Engineer: What is the target, and where does the binder sit?

Analyst: It is a bacterial ProQ/FinO domain-containing protein, from a family known for binding RNA. The site is a mostly helical surface mixing hydrophobic and charged side chains, faced by the second and third helices of a 63-residue minibinder.

Engineer: Here is the target sequence: MSNASLKEQLQAVASQLSETTGKAPKPKNVLQPMAKAKKPKPRWLDYVQYGVELLKVYFPQGFKDINQVKPLKKGIKQDLLLRLSTMDKIVTEDKACMVKSLAYYVNTAAYHKSAVEGAMRYDLDGNPAGMISAEEARYSSERYQAKLKAKQTITE

And the starting binder: MTLREALRRLARTAKSPNEAFIRFINIMDEYNGEGDEFGENFDRFMELFRAALAALEARLANQ

Co-folded model of the target and the binder:
């Protein structure tokens, strides 16, 4: 019940935000549907957005809104696969959306920004599960800076 | 091994839909893409997995 309401609410907000407000930070050059009236959205984009919402619904202690993103346990994908395999009420397509969306989630700028040295990693249940090493923080900083540069092609 | 061969083998050998799901996700990871290819690969994998799952379920129903 609340899952369906949350999905509808999020779709409405995304539609509104792409048209009228810049209040919620949205990557305008990534998810702005210029052809919302004329051509259909790519199916995979809908699946990924839906999958992130499912992750937040089923594992709210691990997957957060953009302002609260925190690093995840190393190997959390295997935990997710095992957990989903026991949840027979979830259709296979939704499980696949969640797993694919995990790859998307951990490659966002928000995730890489959160992965600073010494930051705590969390598992699916929100329990501490390791820390970000100096080497891991350097990698994430490089990925974050690369995403910033891709948005500013004329930085020099 | 080709993606089609891997999925046919999965349909023949998996003992349950849950086993097939886990093996499918592992196969799917080998064909991950970024940008435009990410979405096309995702949609393609879901189509092929649905076919493999249907074949598996038909096999199990005949046992």

What kind of evidence do we have?

Analyst: Every structure and every effect on binding here comes from computation, with no experimental measurement. Each variant is compared with its parent, the best design up to that point.

Engineer: If the binder's Arg8→Glu, Met28→Thr and Asn32→Ile were the only differences from the start, would binding stay the same?

Analyst: No, it is predicted to increase greatly, and this becomes the parent. In helix 2, Met28 packs on target Lys100, whereas Thr28 hydrogen-bonds to it. Loop residue 32 gives up its own bond to that lysine, and position 8, in helix 1, has no steady target contact either way. The threonine hydroxyl may help, but no substitution can take individual credit.

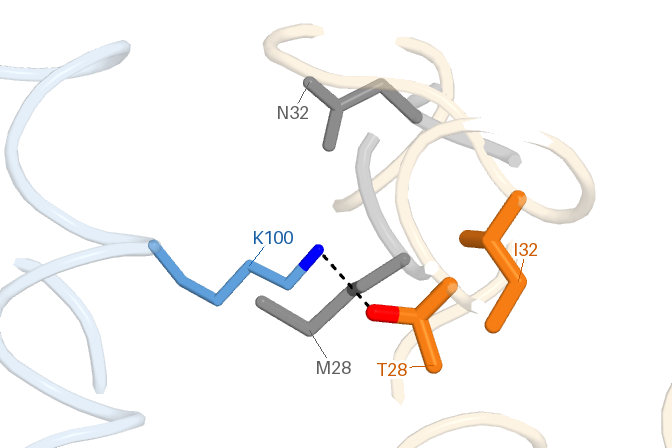
Met28→Thr and Asn32→Ile near target Lys100, with old side chains gray, new ones orange and target residues blue. Only one of the repeated predictions is pictured each time, with dashes for its possible hydrogen bonds; the text follows the consensus of the predictions, so the two can differ.

Engineer: Does Asp43→Glu make the binder bind better?

Analyst: Yes, predicted binding goes up, and the substitution is kept. In helix 3, Asp43 forms a salt bridge with target Arg43, while the longer Glu43 only grazes target Arg43 and Trp44. That cannot explain a gain. The binder also shifts, bringing its Pro17, Phe24 and Phe38 against target Thr92, Lys100 and Trp44 respectively, which may outweigh the contacts lost.

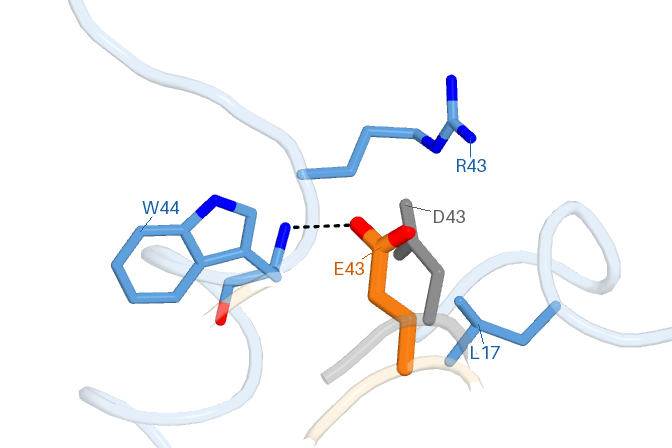
Asp43→Glu near target Arg43 and Trp44, with the old binder overlaid on the new pose.

Engineer: I'm deciding whether to order Arg50→Asn. Is it better or worse than the parent?

Analyst: Much worse, by prediction. Arg50, in helix 3, packs against target Glu93 and forms a salt bridge with it. Asn50 manages a hydrogen bond, but the binder sits differently. This acidic spot probably favours arginine's reach and positive charge.

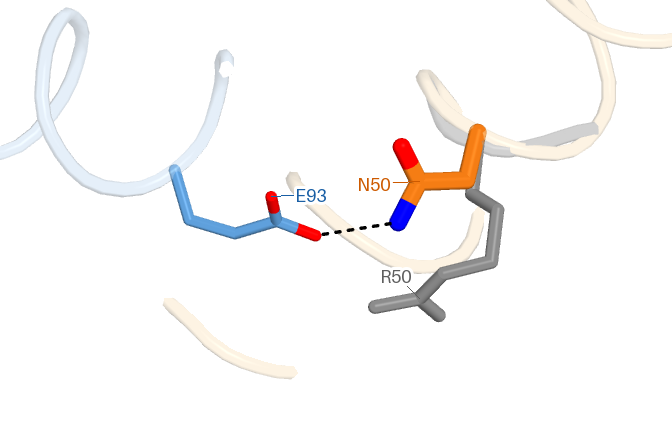
Arg50→Asn near target Glu93, with the old binder overlaid on the new pose.

Engineer: Do Phe38→Met, Glu47→Asp and Phe49→Leu together favour binding or disfavour it?

Analyst: They strongly disfavour it in the model. All lie in helix 3. Residue 38 trades target Trp44, Val48 and Tyr104 for Lys100, residue 49 loses target Ala96, and residue 47 has no steady contact in either form. The pose shifts too. Removing aromatic bulk may hurt, but this variant cannot apportion the loss.

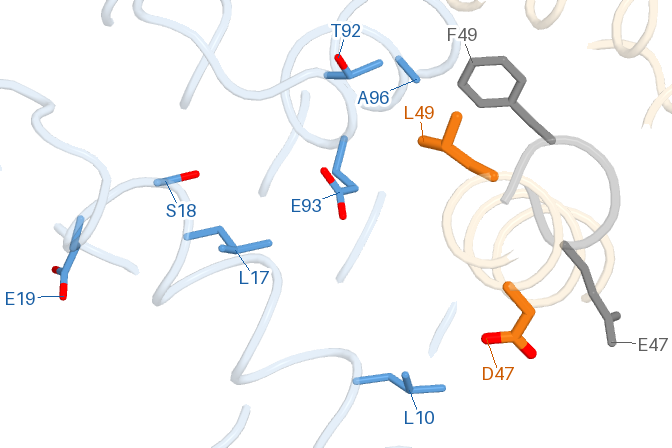
Phe49→Leu and Glu47→Asp, with target residues including Ser18, Thr92, Glu93 and Ala96.

Engineer: With Asn18→Lys alone, would binding be unchanged?

Analyst: No, it is expected to fall sharply. Asn18, in helix 2, hydrogen-bonds to target Lys95 and the backbone of target Ser85. Lys18 still rests on Ser85 but makes neither bond, and the binder moves. Losing that polar anchor is a likely cause.

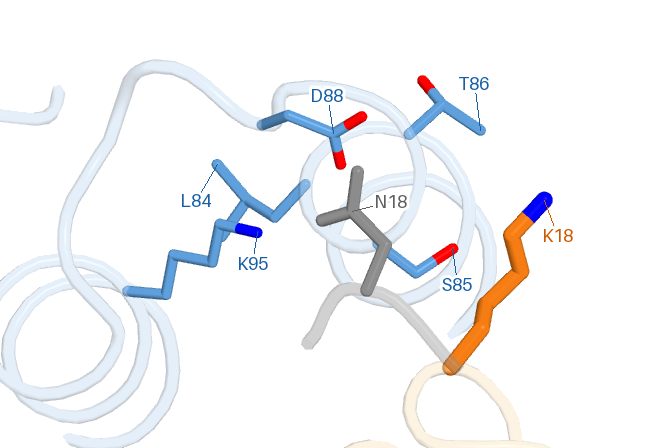
Asn18→Lys near target Ser85, Asp88 and Lys95.

Engineer: Does Asn18→Ser improve binding?

Analyst: No, predicted binding is much worse. Serine keeps the bond to the target's Ser85 backbone but loses the one to Lys95, and the pose shifts. It seems too short to bridge both partners.

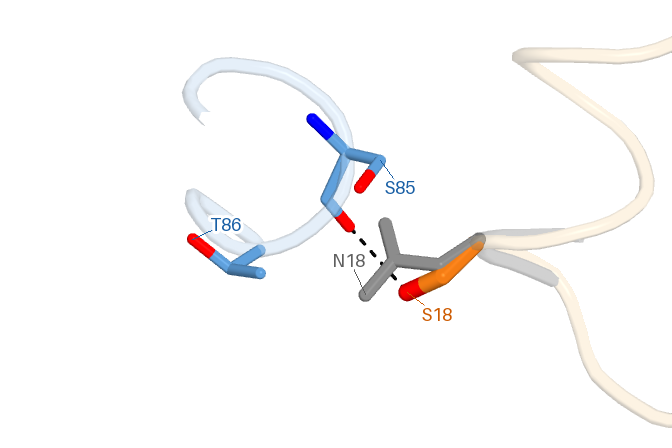
Asn18→Ser near target Ser85 and Thr86, with the old binder overlaid on the new pose.

Engineer: Would Thr28→Gly be a better or worse one to order?

Analyst: Worse; modelled binding drops steeply. Thr28 both packs on and hydrogen-bonds to target Lys100, which glycine hardly reaches. The binder shifts, and its Asn18 leaves target Ser85. Glycine may also destabilise helix 2, so the missing hydroxyl need not be the whole cause.

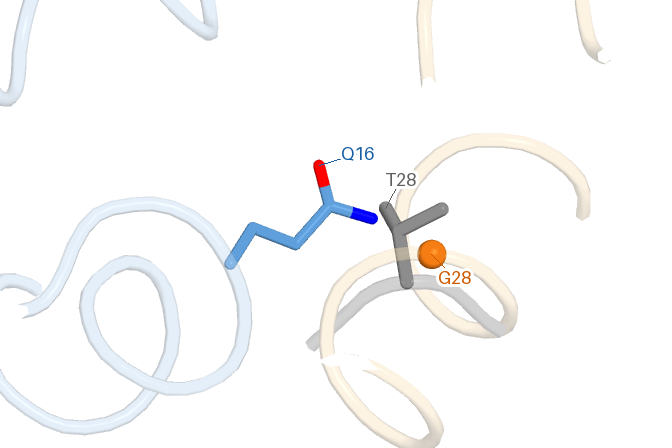
Thr28→Gly with target Gln16, the old binder overlaid on the new pose.

Engineer: Does Phe38→Met by itself favour binding or disfavour it?

Analyst: Neither, the prediction suggests, so the parent stays. Phe38 lies against target Trp44, Val48 and Tyr104, while Met38 rests on Ala103 instead. A flexible hydrophobic side chain apparently finds an adequate alternative on this patch.

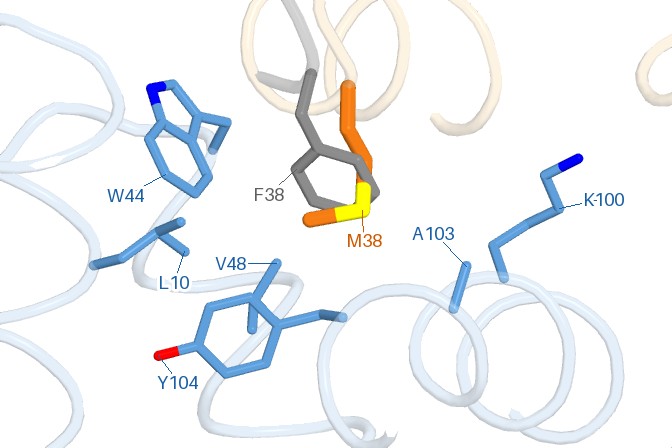
Phe38→Met among target Trp44, Val48, Lys100, Ala103 and Tyr104.

Engineer: If Leu48→Val were the only change, would binding hold?

Analyst: No, it is computed to decrease. Neither residue at this helix 3 position touches the target steadily, so contacts don't explain it. The pose does shift, perhaps because valine is smaller and less suited to helices.

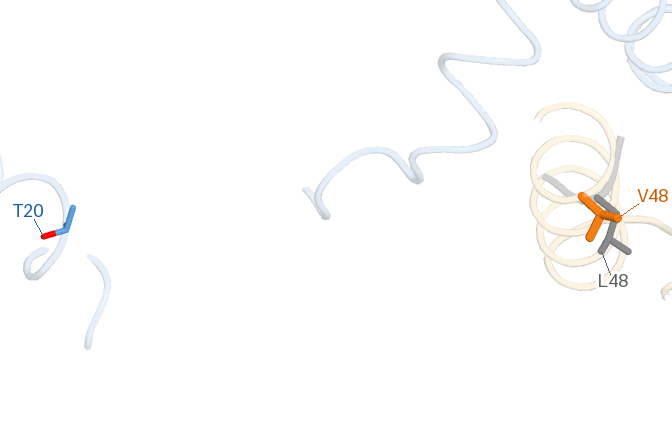
Leu48→Val with target Thr20.

Engineer: Do Asp29→Trp, Met46→Val and Glu47→Trp together improve binding?

Analyst: No, the prediction is far worse, with no reliable placement of the binder. In the parent, Asp29 in helix 2 forms salt bridges with target Lys77 and Lys100, Met46 in helix 3 packs on target Ala96 and Cys97, and Glu47 has no steady partner. Lost charge pairing, shortened reach or added bulk could each contribute.

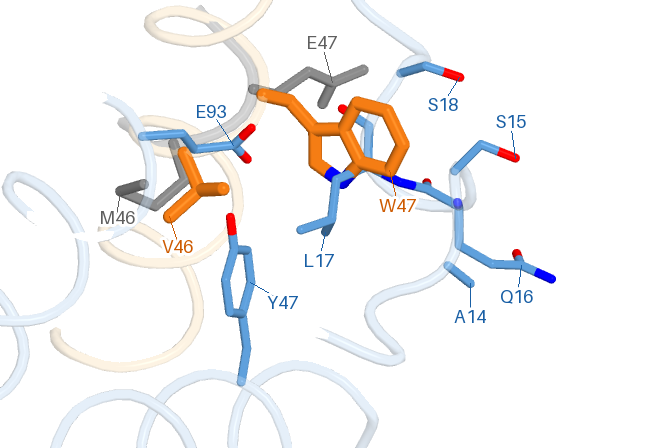
Glu47→Trp and Met46→Val near target Ser18, Tyr47 and Glu93, with the variant overlaid on the parent's pose.

Engineer: I'm considering ordering Glu37→Thr. Better or worse?

Analyst: Better; predicted binding improves, and this becomes the parent. Glu37, in the loop before helix 3, makes no steady target contact, and Thr37 merely brushes target Ser18. So little contact leaves the gain unexplained, though an effect on the loop's shape is possible.

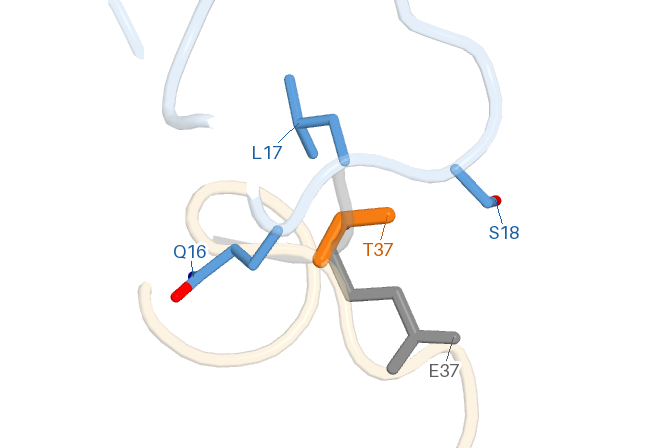
Glu37→Thr near target Gln16, Leu17 and Ser18, with the old binder overlaid on the new pose.

Engineer: Does Glu47→Asp alone help or hinder binding?

Analyst: Neither, as modelled, and it is not kept. Both side chains are acidic, and neither engages the target steadily, so the shortening seems to matter little.

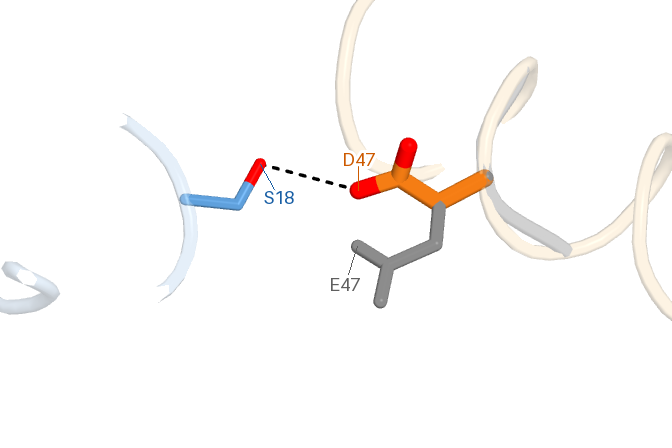
Glu47→Asp near target Ser18, with the old binder overlaid on the new pose.

Engineer: Would binding remain the same with Glu43→Ala?

Analyst: Yes, it is predicted to stay about level, and the parent stands. In this parent, Glu43 packs on target Trp44 and hydrogen-bonds to its backbone. Ala43 only skims it, and the pose shifts. Those contacts look dispensable, so the earlier gain may owe more to removing aspartate than to adding glutamate.

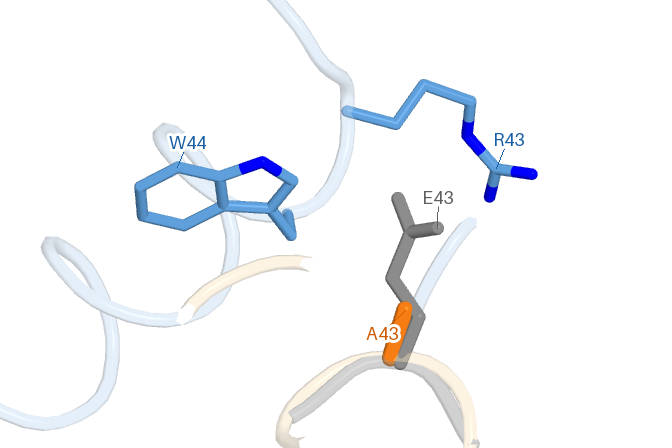
Glu43→Ala near target Arg43 and Trp44.

Engineer: Do Phe21→Leu, Phe24→Ile and Asp36→Gln make it bind better?

Analyst: No, it is expected to bind much worse. In helix 2, Phe21 spans target Leu81, Leu84, Lys95, Ala96 and Val99, and leucine loses Leu84 and Val99. Phe24 packs on target Ala96 and Lys100, whereas isoleucine scarcely meets the surface. Loop residue 36 has no steady contact either way, and the binder shifts. Underfilling the hydrophobic patch is plausible, though no substitution is isolated.

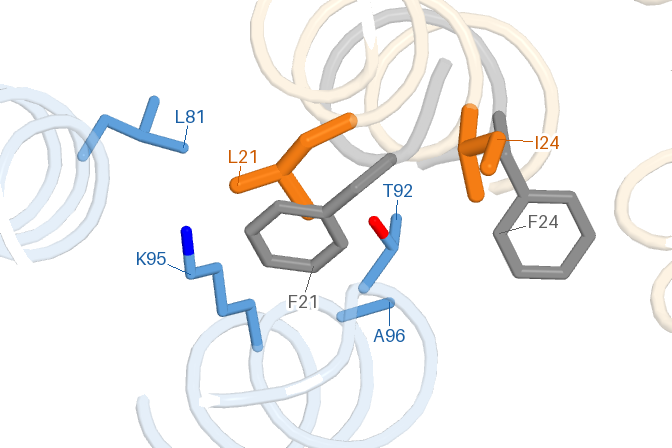
Phe21→Leu and Phe24→Ile near target Leu81, Thr92, Lys95 and Ala96, with the old binder overlaid on the new pose.

Engineer: As a candidate to order, is Phe49→Leu alone better or worse?

Analyst: Worse; computed binding drops. Phe49 packs on target Thr92 and Ala96, while Leu49 only grazes Glu93 and Ala96. Binder Pro17 also loses Thr92, and binder Phe24 and Thr28 stop packing on Lys100. This suggests the substitution contributes to the loss when combined with Phe38→Met and Glu47→Asp, each about neutral alone.

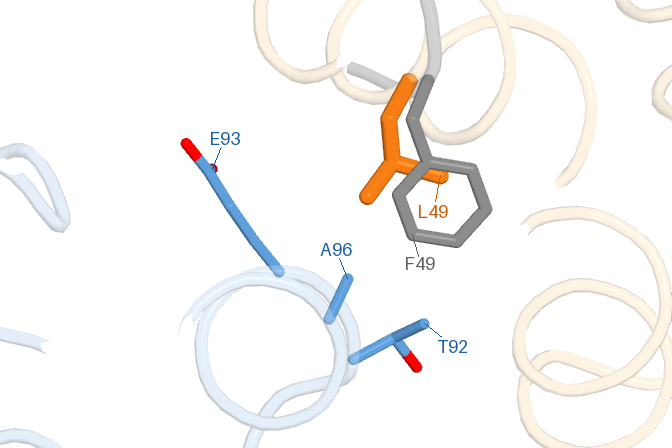
Phe49→Leu near target Thr92, Glu93 and Ala96.

Engineer: Does Leu53→Met favour or disfavour binding?

Analyst: Neither, by prediction, so leucine stays. Leu53, in helix 3, touches target Thr92 and Glu93. Methionine keeps Thr92, while binder Phe49 picks up Glu93, which may compensate.

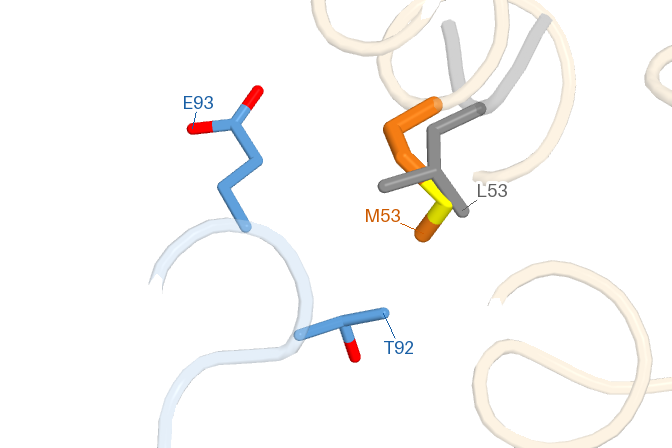
Leu53→Met near target Thr92 and Glu93.

Engineer: If Phe49→Met were the only difference, would binding stay the same?

Analyst: No, a large decrease is predicted. Methionine retains target Ala96 but loses Thr92, as does binder Pro17. Since leucine also falls short, hydrophobicity alone seems insufficient here, and the broad ring probably matters.

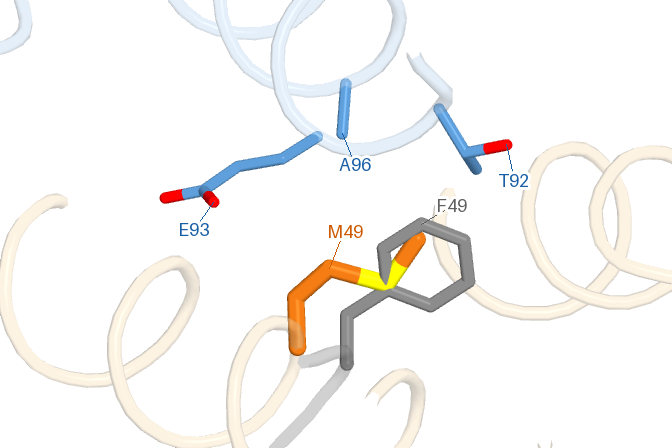
Phe49→Met near target Thr92, Glu93 and Ala96.

Engineer: Does Asn18→Asp give better binding?

Analyst: No, modelled binding is far worse. Aspartate forms a salt bridge with target Lys95, but loses the bond to the Ser85 backbone and sits near the like charge of target Asp88. The pose shifts. Together with lysine and serine, this suggests the site wants a neutral amide that can both donate and accept hydrogen bonds.

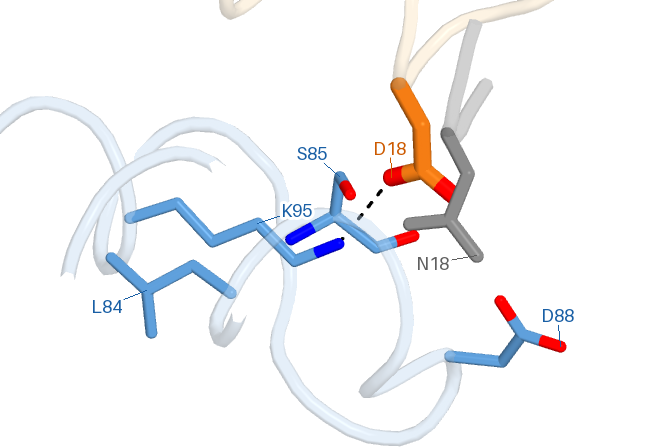
Asn18→Asp near target Leu84, Ser85, Asp88 and Lys95.

Engineer: Should I expect better or worse binding if I order Ile22→Val?

Analyst: Neither; the prediction is about the same, and it is not adopted. Both residues pack on target Leu81 from helix 2. The pose shifts, but the smaller branched side chain appears sufficient.

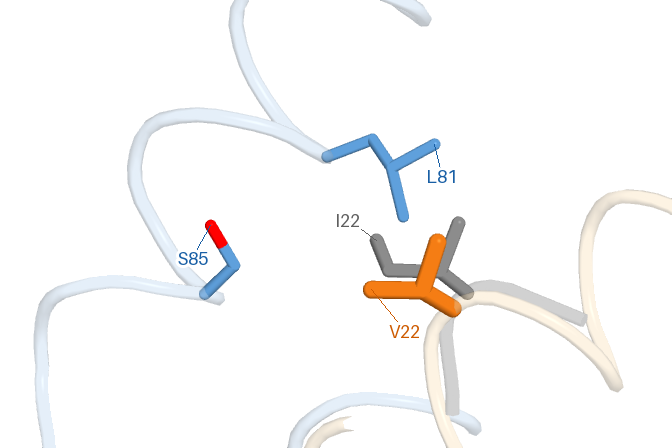
Ile22→Val near target Leu81 and Ser85.

Engineer: Which design comes out best overall?

Analyst: The one carrying Arg8→Glu, Met28→Thr, Asn32→Ile, Glu37→Thr and Asp43→Glu. It has a confidently modelled interface and is predicted to bind far better than the start.

Its sequence is: MTLREALERLARTAKSPNEAFIRFINITDEYIGEGDTFGENFERFMELFRAALAALEARLANQ

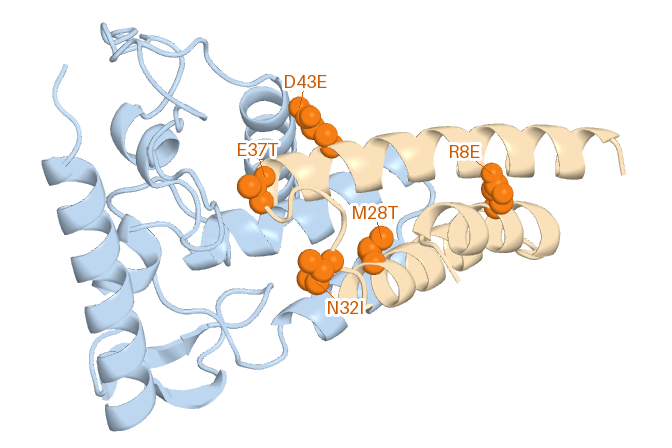
The final complex, with the target pale blue, the binder pale orange and side chains that differ from the start as orange spheres.

Engineer: So what does this target want from a binder?

Analyst: The predictions favour hydrophobic packing held between specific polar contacts. On the binder, keep Asn18 bridging target Ser85 and Lys95, Thr28 against target Lys100, Arg50 paired with target Glu93, and the Phe49 ring on target Thr92 and Ala96. Binder Phe21 and Phe24 cover the patch running from target Leu81 to Lys100, Met46 adds packing, and Asp29 pairs with two target lysines. These also look worth keeping, though they are only changed in groups.

The models prefer threonine to glutamate at binder position 37 and glutamate to aspartate at 43, where alanine serves too. They tolerate valine at 22, methionine at 38 or 53, and aspartate at 47. They argue against charged or shorter residues at 18, glycine at 28, leucine or methionine at 49, asparagine at 50, and valine at 48, even though that position makes no steady target contact.